The target is an L,D-TPase catalytic domain-containing protein from Hyphomicrobiales.

Target sequence, possibly a single domain: MPSLTSILVRRSPLSPTRGILAAGPLRLACALGRSGTSILKREGDGATPVAAMALLSAFRRGRRVPGLATTLPLRRVVPGRDGWCDASGHAAYNRPVRLPFPASTESLARDDRLYDAGFVLDWNVRCRARNRGSAIFLHVAREGYAPTEGCVALSPGDLRRLLPFLRPGTVLRVLR

Starting minibinder sequence: MSSLSEFSERDLRMLRSMYLEGVAYARARGSSASVEEFLERYMRWLSSFLSPEELRRAREYIERRL

Co-folded model of the target and the binder:
Amino acid sequence: MPSLTSILVRRSPLSPTRGILAAGPLRLACALGRSGTSILKREGDGATPVAAMALLSAFRRGRRVPGLATTLPLRRVVPGRDGWCDASGHAAYNRPVRLPFPASTESLARDDRLYDAGFVLDWNVRCRARNRGSAIFLHVAREGYAPTEGCVALSPGDLRRLLPFLRPGTVLRVLR
Amino acid sequence: MSSLSEFSERDLRMLRSMYLEGVAYARARGSSASVEEFLERYMRWLSSFLSPEELRRAREYIERRL
């Protein structure tokens, strides 16, 4: 399967929380943030950033997903151990952390199936500017494509179809 | 499938399903747009993803099920 330099995400004109992810020959339905897309993303605003975001790494739920065929750095996530800091004033803001952690976090090993597999997008990962947003991933969609809190989500089958096209340096670009 | 720009019935079903969901969403938010206006907006948007032939197939597929 050919790897891609970039993937494009365009928001539907009919519904602000739905879009199409275009990856080479693939056109995949996706869910977007409950607040649609935003050029002025802030922590907790529920919007998917309008930005070009590099895929940095992948993660998989250890006991649920035995592996992913990917050339991206791959992390196994475990309940009670693996979190992501979303406390905008903390030195670990927008970084993976070990749980329990003394500041606000979300678990990477969720009770639902949303993070059974996913990819870290580089939104605010280098700069970690306060209140500019954290934990922007490409992950598994809820059935029915319920809106995300700002991530981009694909059905499990479509995420599987996308996987062979991804490589280090692939950019996911969310268009207005 | 490296060089093939394949456009399948799976794609057509996805586009139609997403269209119908979008229309329902817009109407629930009080939109009074006609069915034809919704379709024209959607097709214009699809023109950025689809070839002219794919666009014609998508429109035909969606219209037959309305």
């Amino acid at each position: 399967m050919p790897s891609l330099t970039s993937i494009l995400v365009r928001r539907s004109p009919l519904s602000p929380t739905r879009g199409i992810l275009a990856a080479g020959p693939l056109r995949l339905a996706c869910a977007l943030g409950r607040s649609g897309t935003s050029i002025l993303k802030r922590e907790g605003d529920g919007a998917t950033p309008v930005a070009a975001m590099a895929l940095l790494s992948a993660f998989r739920r250890g006991r649920r997903v035995p592996g992913l065929a990917t050339t991206l750095p791959l992390r196994r996530v475990v309940p009670g151990r693996d979190g992501w800091c979303d406390a905008s004033g903390h030195a670990a803001y927008n970084r993976p952390v070990r749980l329990p952690f003394p500041a606000s976090t979300e678990s990477l090993a969720r009770d639902d199936r949303l993070y059974d597999a996913g990819f870290v997008l580089d939104w605010n990962v280098r700069c970690r500017a306060r209140n500019r947003g954290s934990a922007i991933f490409l992950h598994v969609a809820r059935e029915g494509y319920a809106p995300t809190e700002g991530c981009v989500a694909l059905s499990p089958g479509d995420l599987r179809r996308l996987l062979p096209f991804l490589r280090p340096g692939t950019v996911l670009r969310v268009l207005r | 499938m490296s060089s093939l720009s394949e456009f399948s019935e799976r794609d057509l079903r996805m586009l139609r399903s997403m269209y119908l969901e979008g229309v329902a969403y817009a109407r629930a938010r009080g939109s009074s747009a006609s069915v034809e206006e919704f379709l024209e907006r959607y097709m214009r948007w699809l023109s950025s993803f689809l070839s002219p032939e794919e666009l014609r197939r998508a429109r035909e597929y969606i219209e037959r099920r309305l």

All structures and binding outcomes here are computed predictions rather than measurements.

## Variant 1: A26V+L50F

The binder's Ala26 and Leu50 only graze the target's Leu14 and Arg27, respectively. With A26V+L50F, the binder is predicted to grip the target about as well as before. Val26 and Phe50 pack against those same residues, and binder Trp45 reaches target Gly19, but the added contact brings no evident benefit. The starting design remains the running best.

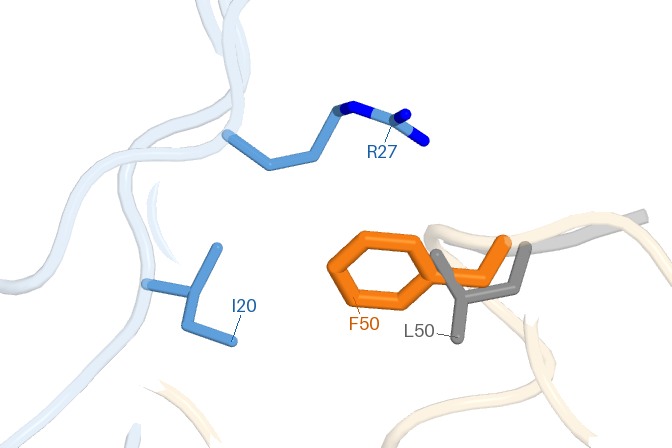
L50F near target Ile20 and Arg27, with the old side chain gray, the new one orange and target residues blue. Throughout, dashed lines are the polar contacts of just the one model drawn; the text counts only contacts that most of the models share.

## Variant 2: M18L+A26Q+E54D

In the binder's first helix, Met18 rests on target Arg18, Gly19 and Ile20, and Ala26 grazes target Leu14. In the third, Glu54 forms a salt bridge with target Arg27. The M18L+A26Q+E54D variant is predicted to gain affinity and becomes the running best.

Leu18 retains the contacts with Arg18 and Ile20, while the shorter Asp54 scarcely reaches Arg27. Gln26 packs on Leu14 and hydrogen-bonds to its backbone, which neither alanine nor valine side chains can do. Binder Phe7 and Leu50 also settle against Arg27, and Phe38 against Leu14. The hydrogen bond plausibly helps, although no replacement can be credited individually.

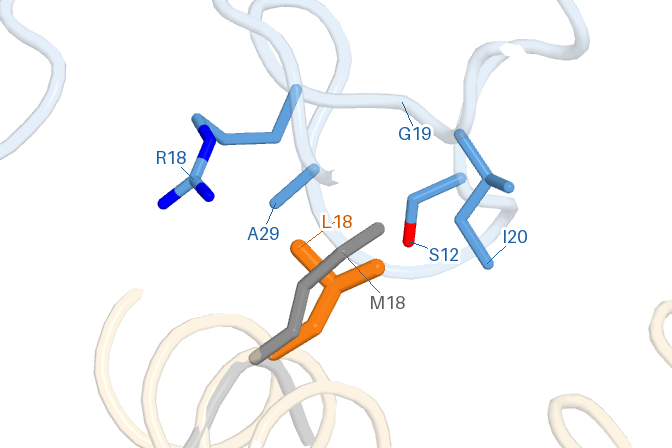
M18L beside target Arg18, Gly19 and Ile20.

## Variant 3: Y19F+E21D

Binder Tyr19 packs on target Leu14, and binder Glu21 pairs with target Arg18. If Y19F+E21D is introduced, the predicted verdict for binding is improvement, and both replacements pass into the running best.

Phe19 and Asp21 preserve these interactions, while binder Leu50 loses its packing on target Arg27. The contacts do not explain the gain. Removing a hydroxyl may suit the nonpolar leucine, and a shorter acid may form its salt bridge at less cost in flexibility.

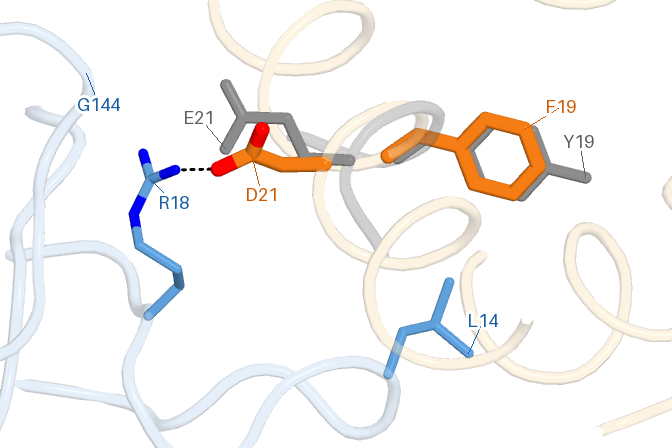
Y19F+E21D with target Leu14 and Arg18.

## Variant 4: Q26F+W45D

Binder Gln26 hydrogen-bonds to the backbone of target Leu14. Trp45, in the binder's second helix, covers target Arg10 through Pro13 and Ile20, and hydrogen-bonds to the Arg11 backbone. With Q26F+W45D, the modelled grip is far worse, and the pair is discarded.

No reliable bound arrangement emerges. Exchanging a broad indole ring for a small charged group probably removes a central anchor, although phenylalanine's inability to make the Gln26 hydrogen bond may contribute.

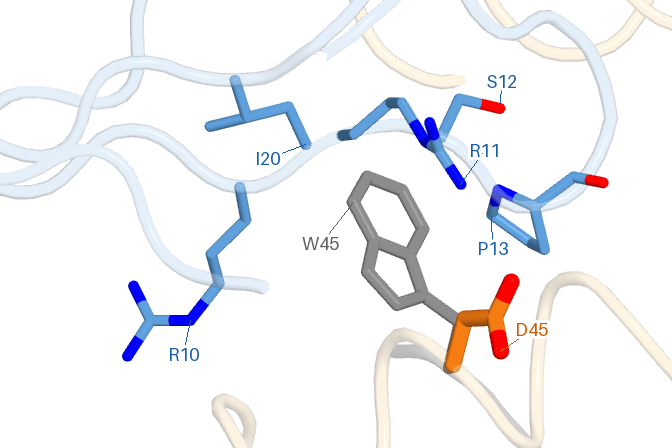
W45D laid onto the earlier design's pose, with target Arg10 through Pro13 and Ile20.

## Variant 5: L4F+S48N+A58F

Leu4, in the binder's N-terminal loop, touches target Pro25, whereas Ser48 and Ala58 have no persistent partner in the running best. The L4F+S48N+A58F variant is expected to roughly keep the affinity of the running best, and is not adopted. None of the new side chains holds a stable contact, suggesting that the one with Pro25 is dispensable.

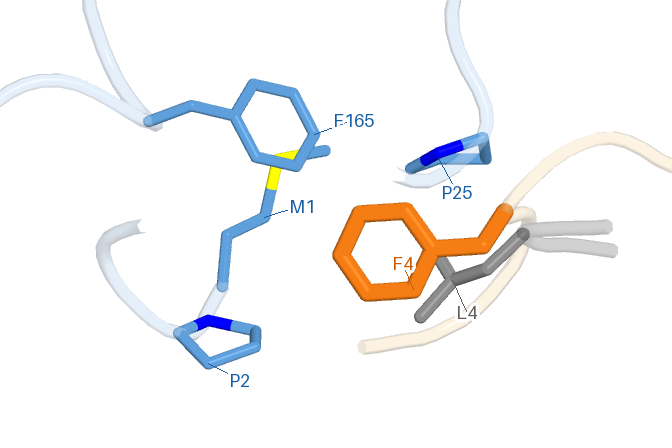
L4F near target Met1, Pro2, Pro25 and Phe165.

## Variant 6: R10E+L18V+Y42V

Binder Arg10 lies against the like-charged target Arg161. Binder Leu18 packs on target Arg18 and Ile20, and binder Tyr42 on target Leu14. If R10E+L18V+Y42V is introduced, the predicted verdict is severe impairment, so the running best stands.

Glu10 forms a salt bridge with Arg161 and Val42 still meets Leu14, but Val18 only brushes its surroundings. Binder Asp11 also loses its salt bridge to target Arg27. Valine is small and poorly suited to helices, so weaker packing may outweigh the new charge pair and the added contacts of binder Met14 and Asp21.

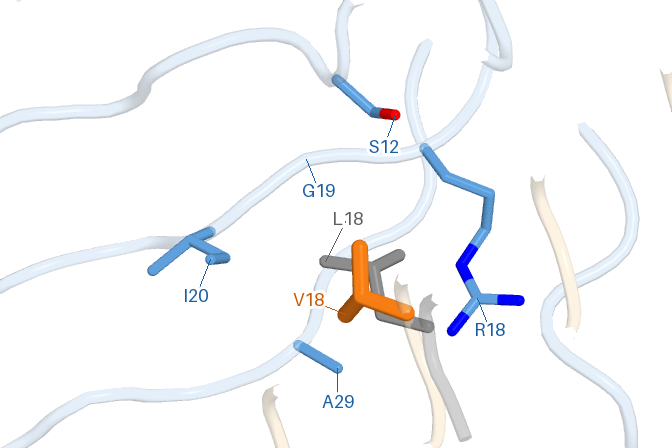
L18V among target Ser12, Arg18, Gly19, Ile20 and Ala29.

## Variant 7: L4F+S48N

Binder Leu4 rests on target Pro25, and binder Ser48 lacks a lasting contact. With L4F+S48N, the predicted grip is about the same, and neither replacement is kept. Phe4 and Asn48 find no regular partner. The matching outcome of variant 5 implies that A58F matters little.

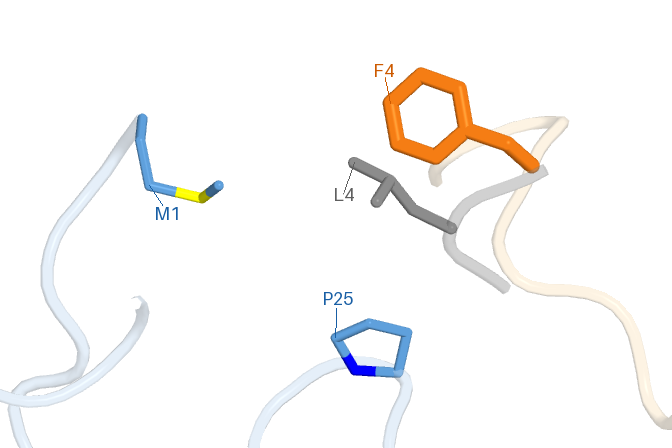
L4F near target Met1 and Pro25.

## Variant 8: L4F+F38L

Here the Leu4 replacement, next to target Pro25, accompanies one at binder Phe38, which packs on target Leu14. The L4F+F38L variant is predicted to bind about as tightly as the running best, which stays in place. Phe4 disengages, Leu38 maintains the Leu14 contact, and binder Leu50 returns to target Arg27. An aliphatic side chain appears sufficient at position 38.

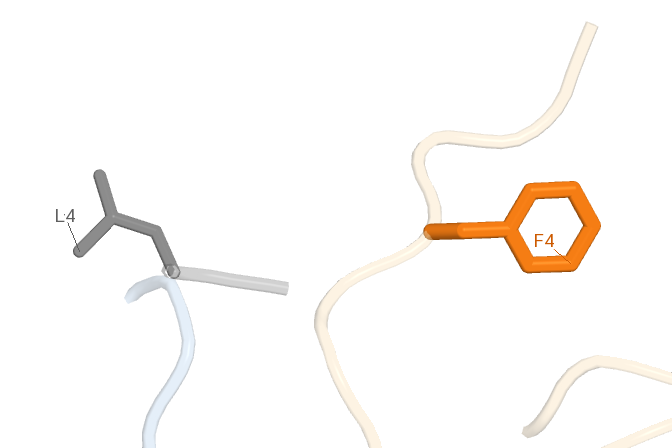
L4F, with the old binder laid onto the new pose and no target residue close enough to draw.

## Variant 9: S3N+L4F

Binder Ser3 has no consistent target contact, while its neighbour Leu4 meets target Pro25. If S3N+L4F is introduced, the computed verdict for binding is essentially no change, and the pair is set aside. Neither new residue engages the target steadily, as would be expected of a peripheral loop.

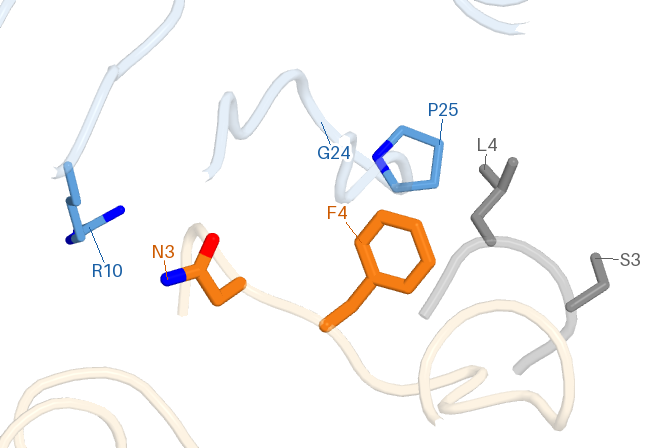
S3N+L4F, with the old binder laid onto the new pose, near target Arg10, Gly24 and Pro25.

## Variant 10: M14H+L18D

Binder Met14 packs on target Ile20, Arg27 and Ala29. One helical turn away, binder Leu18 covers target Arg18 and Ile20. With M14H+L18D, the binder is predicted to grip far worse, and the running best is retained.

His14 hydrogen-bonds to target Asp158, and Asp18 pairs with Arg18 while still touching Ile20. Binder Asp11 switches from Arg27 to target Arg161. These polar interactions apparently cannot replace hydrophobic cover of the target's strands, perhaps because burying polar groups requires stripping away their water.

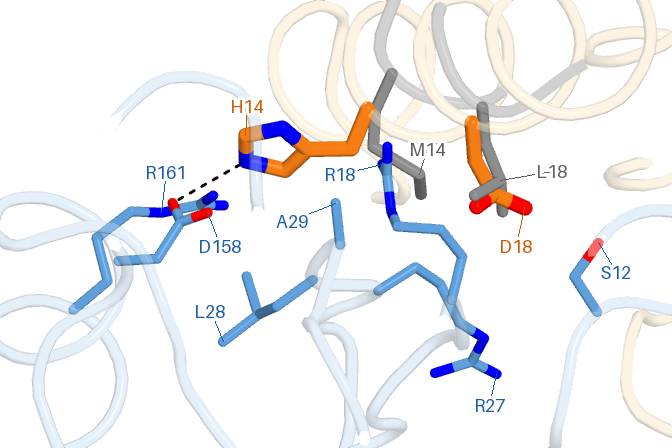
M14H+L18D with target Arg18, Arg27, Ala29, Asp158 and Arg161.

## Variant 11: D11L+L18R

Binder Asp11 forms a salt bridge with target Arg27, and binder Leu18 lies on target Arg18 and Ile20. The D11L+L18R variant is expected to lose affinity and is not carried forward.

Leu11 packs on Arg27 but cannot balance its charge. The binder's new Arg18 reaches target Ala29 and Tyr145, leaving Ile20 and sitting close to the target's own Arg18. Repulsion and the lost salt bridge may both contribute, despite a backbone hydrogen bond gained between binder Phe49 and Arg27.

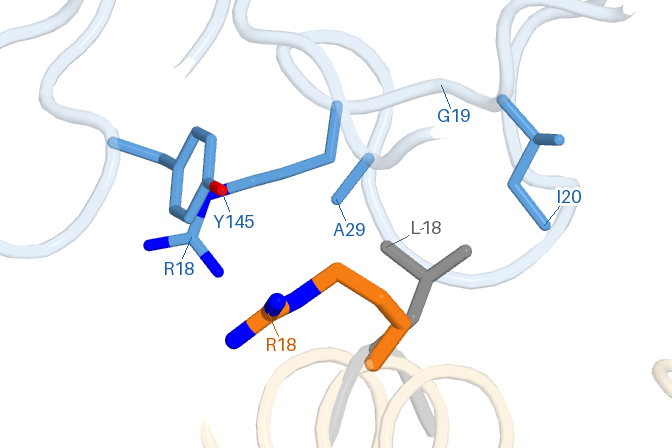
L18R with target Arg18, Ile20, Ala29 and Tyr145.

## Variant 12: L4F+S5G+F38L

Binder Leu4 and Phe38 pack on target Pro25 and Leu14, respectively, and binder Ser5 skims target Pro25 and Arg27. If L4F+S5G+F38L is introduced, predicted binding is about unchanged, as is the running best. Phe4 has no stable partner, Gly5 skims only Pro25, and Leu38 holds Leu14. Comparison with variant 8 suggests that the serine side chain adds little.

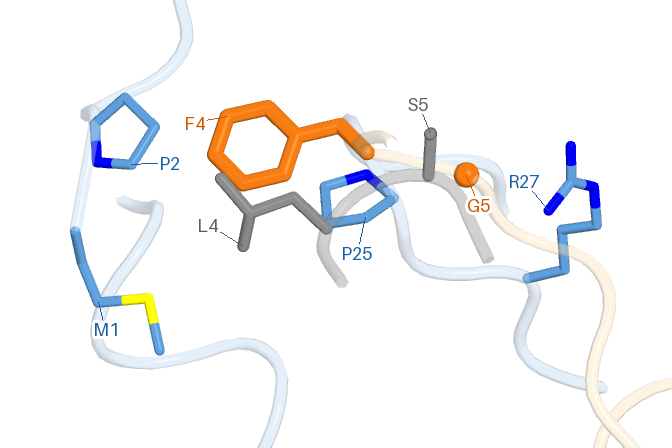
L4F+S5G near target Met1, Pro2, Pro25 and Arg27.

## Variant 13: L4F+F38L+P52A

Binder Leu4 and Phe38 again start against target Pro25 and Leu14, while Pro52, in the third helix, makes no sustained contact. With L4F+F38L+P52A, the modelled grip is much the same, and nothing is adopted. Phe4 just brushes target Arg27, Leu38 packs on Leu14, and Ala52 remains unengaged. Proline's rigidity seems unnecessary here.

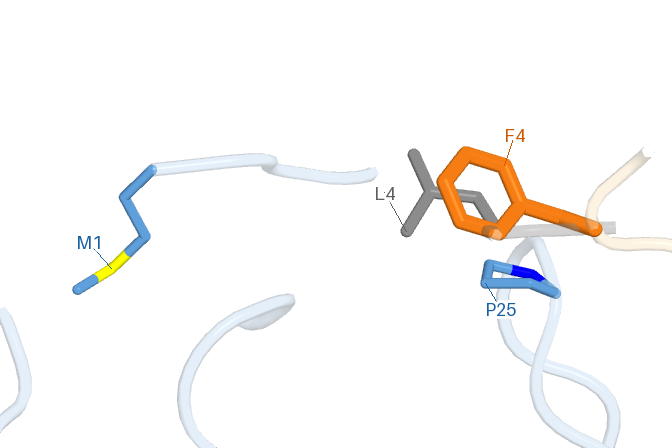
L4F beside target Met1 and Pro25.

## Variant 14: R10E+Y42E+D54K

Binder Arg10 adjoins target Arg161, binder Tyr42 packs on target Leu14, and binder Asp54 lightly touches target Arg27. The R10E+Y42E+D54K variant is predicted to lose a great deal of affinity and is dropped.

The model finds no dependable placement for this binder. Glu42 would put a charge against a hydrophobic side chain, and Lys54 could repel Arg27. Since variant 6 also replaces both Arg10 and Tyr42, their effects cannot be separated.

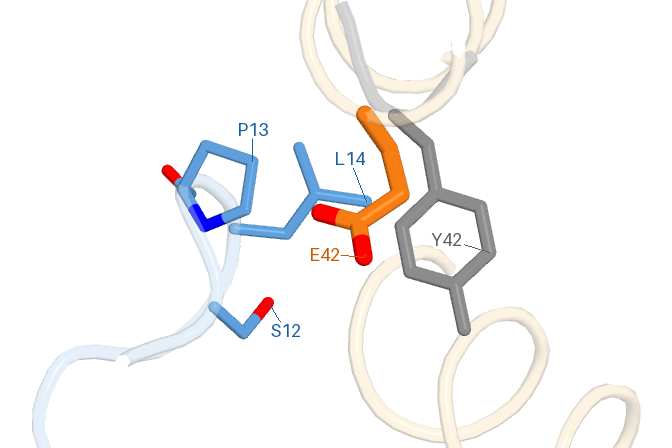
Y42E laid onto the earlier design's pose, with target Ser12, Pro13 and Leu14.

## Variant 15: L18M+R41K

Binder Leu18 contacts target Arg18 and Ile20. Binder Arg41 packs on target Leu14 and hydrogen-bonds to the backbone of target Pro13. If L18M+R41K is introduced, the predicted verdict for binding is impairment, and neither replacement is kept.

Met18 has the same partners as leucine, but Lys41 merely packs on Pro13. Binder Asp11 moves from target Arg27 to Arg161, and binder Met14 leaves Arg27 as Leu50 joins it. The lost hydrogen bond is a plausible cause, as is methionine's greater flexibility.

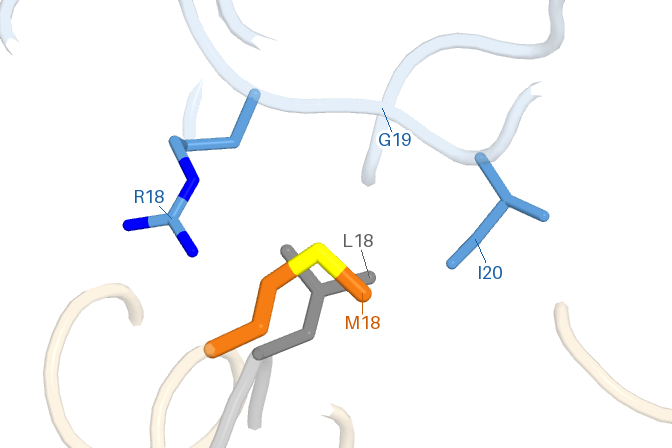
L18M beside target Arg18, Gly19 and Ile20.

## What the target asks of a binder

The best design overall is variant 3, which carries M18L+Y19F+E21D+A26Q+E54D and is predicted to bind better than the starting design.

Its sequence is: MSSLSEFSERDLRMLRSLFLDGVAYQRARGSSASVEEFLERYMRWLSSFLSPEDLRRAREYIERRL

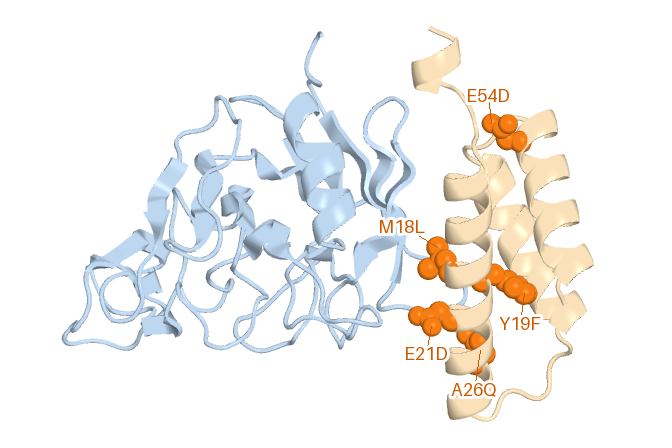
The final complex, with the target pale blue, the binder pale orange and side chains that differ from the start as orange spheres.

The predictions favor hydrophobic cover around target Ile20, supplied by binder Met14, Leu18, Trp45 and Phe49. Leucine is the best-supported choice at position 18, although it is never tested alone. Around target Leu14 they favor a cluster of binder Phe19, Tyr42 and either phenylalanine or leucine at position 38, with Tyr25 covering target Ser15 and Pro16.

The favored design also hydrogen-bonds to the backbone of the target's Arg11 to Leu14 stretch through Trp45, Arg41 and Gln26, and places Asp11 and Asp21 opposite target Arg27 and Arg18. Binder positions 3 to 5, 48, 52 and 58 appear tolerant of the replacements tried, but offer no predicted gain.

The predictions argue against shrinking or charging the hydrophobic residues at binder positions 14, 18, 42 and 45, and against adding positive charge near target Arg18 or Arg27. Binder Arg10 is best left in place despite its like-charged neighbour, since neither variant reversing its charge fares well. On this surface, the models give no support for trading hydrophobic packing for an extra salt bridge.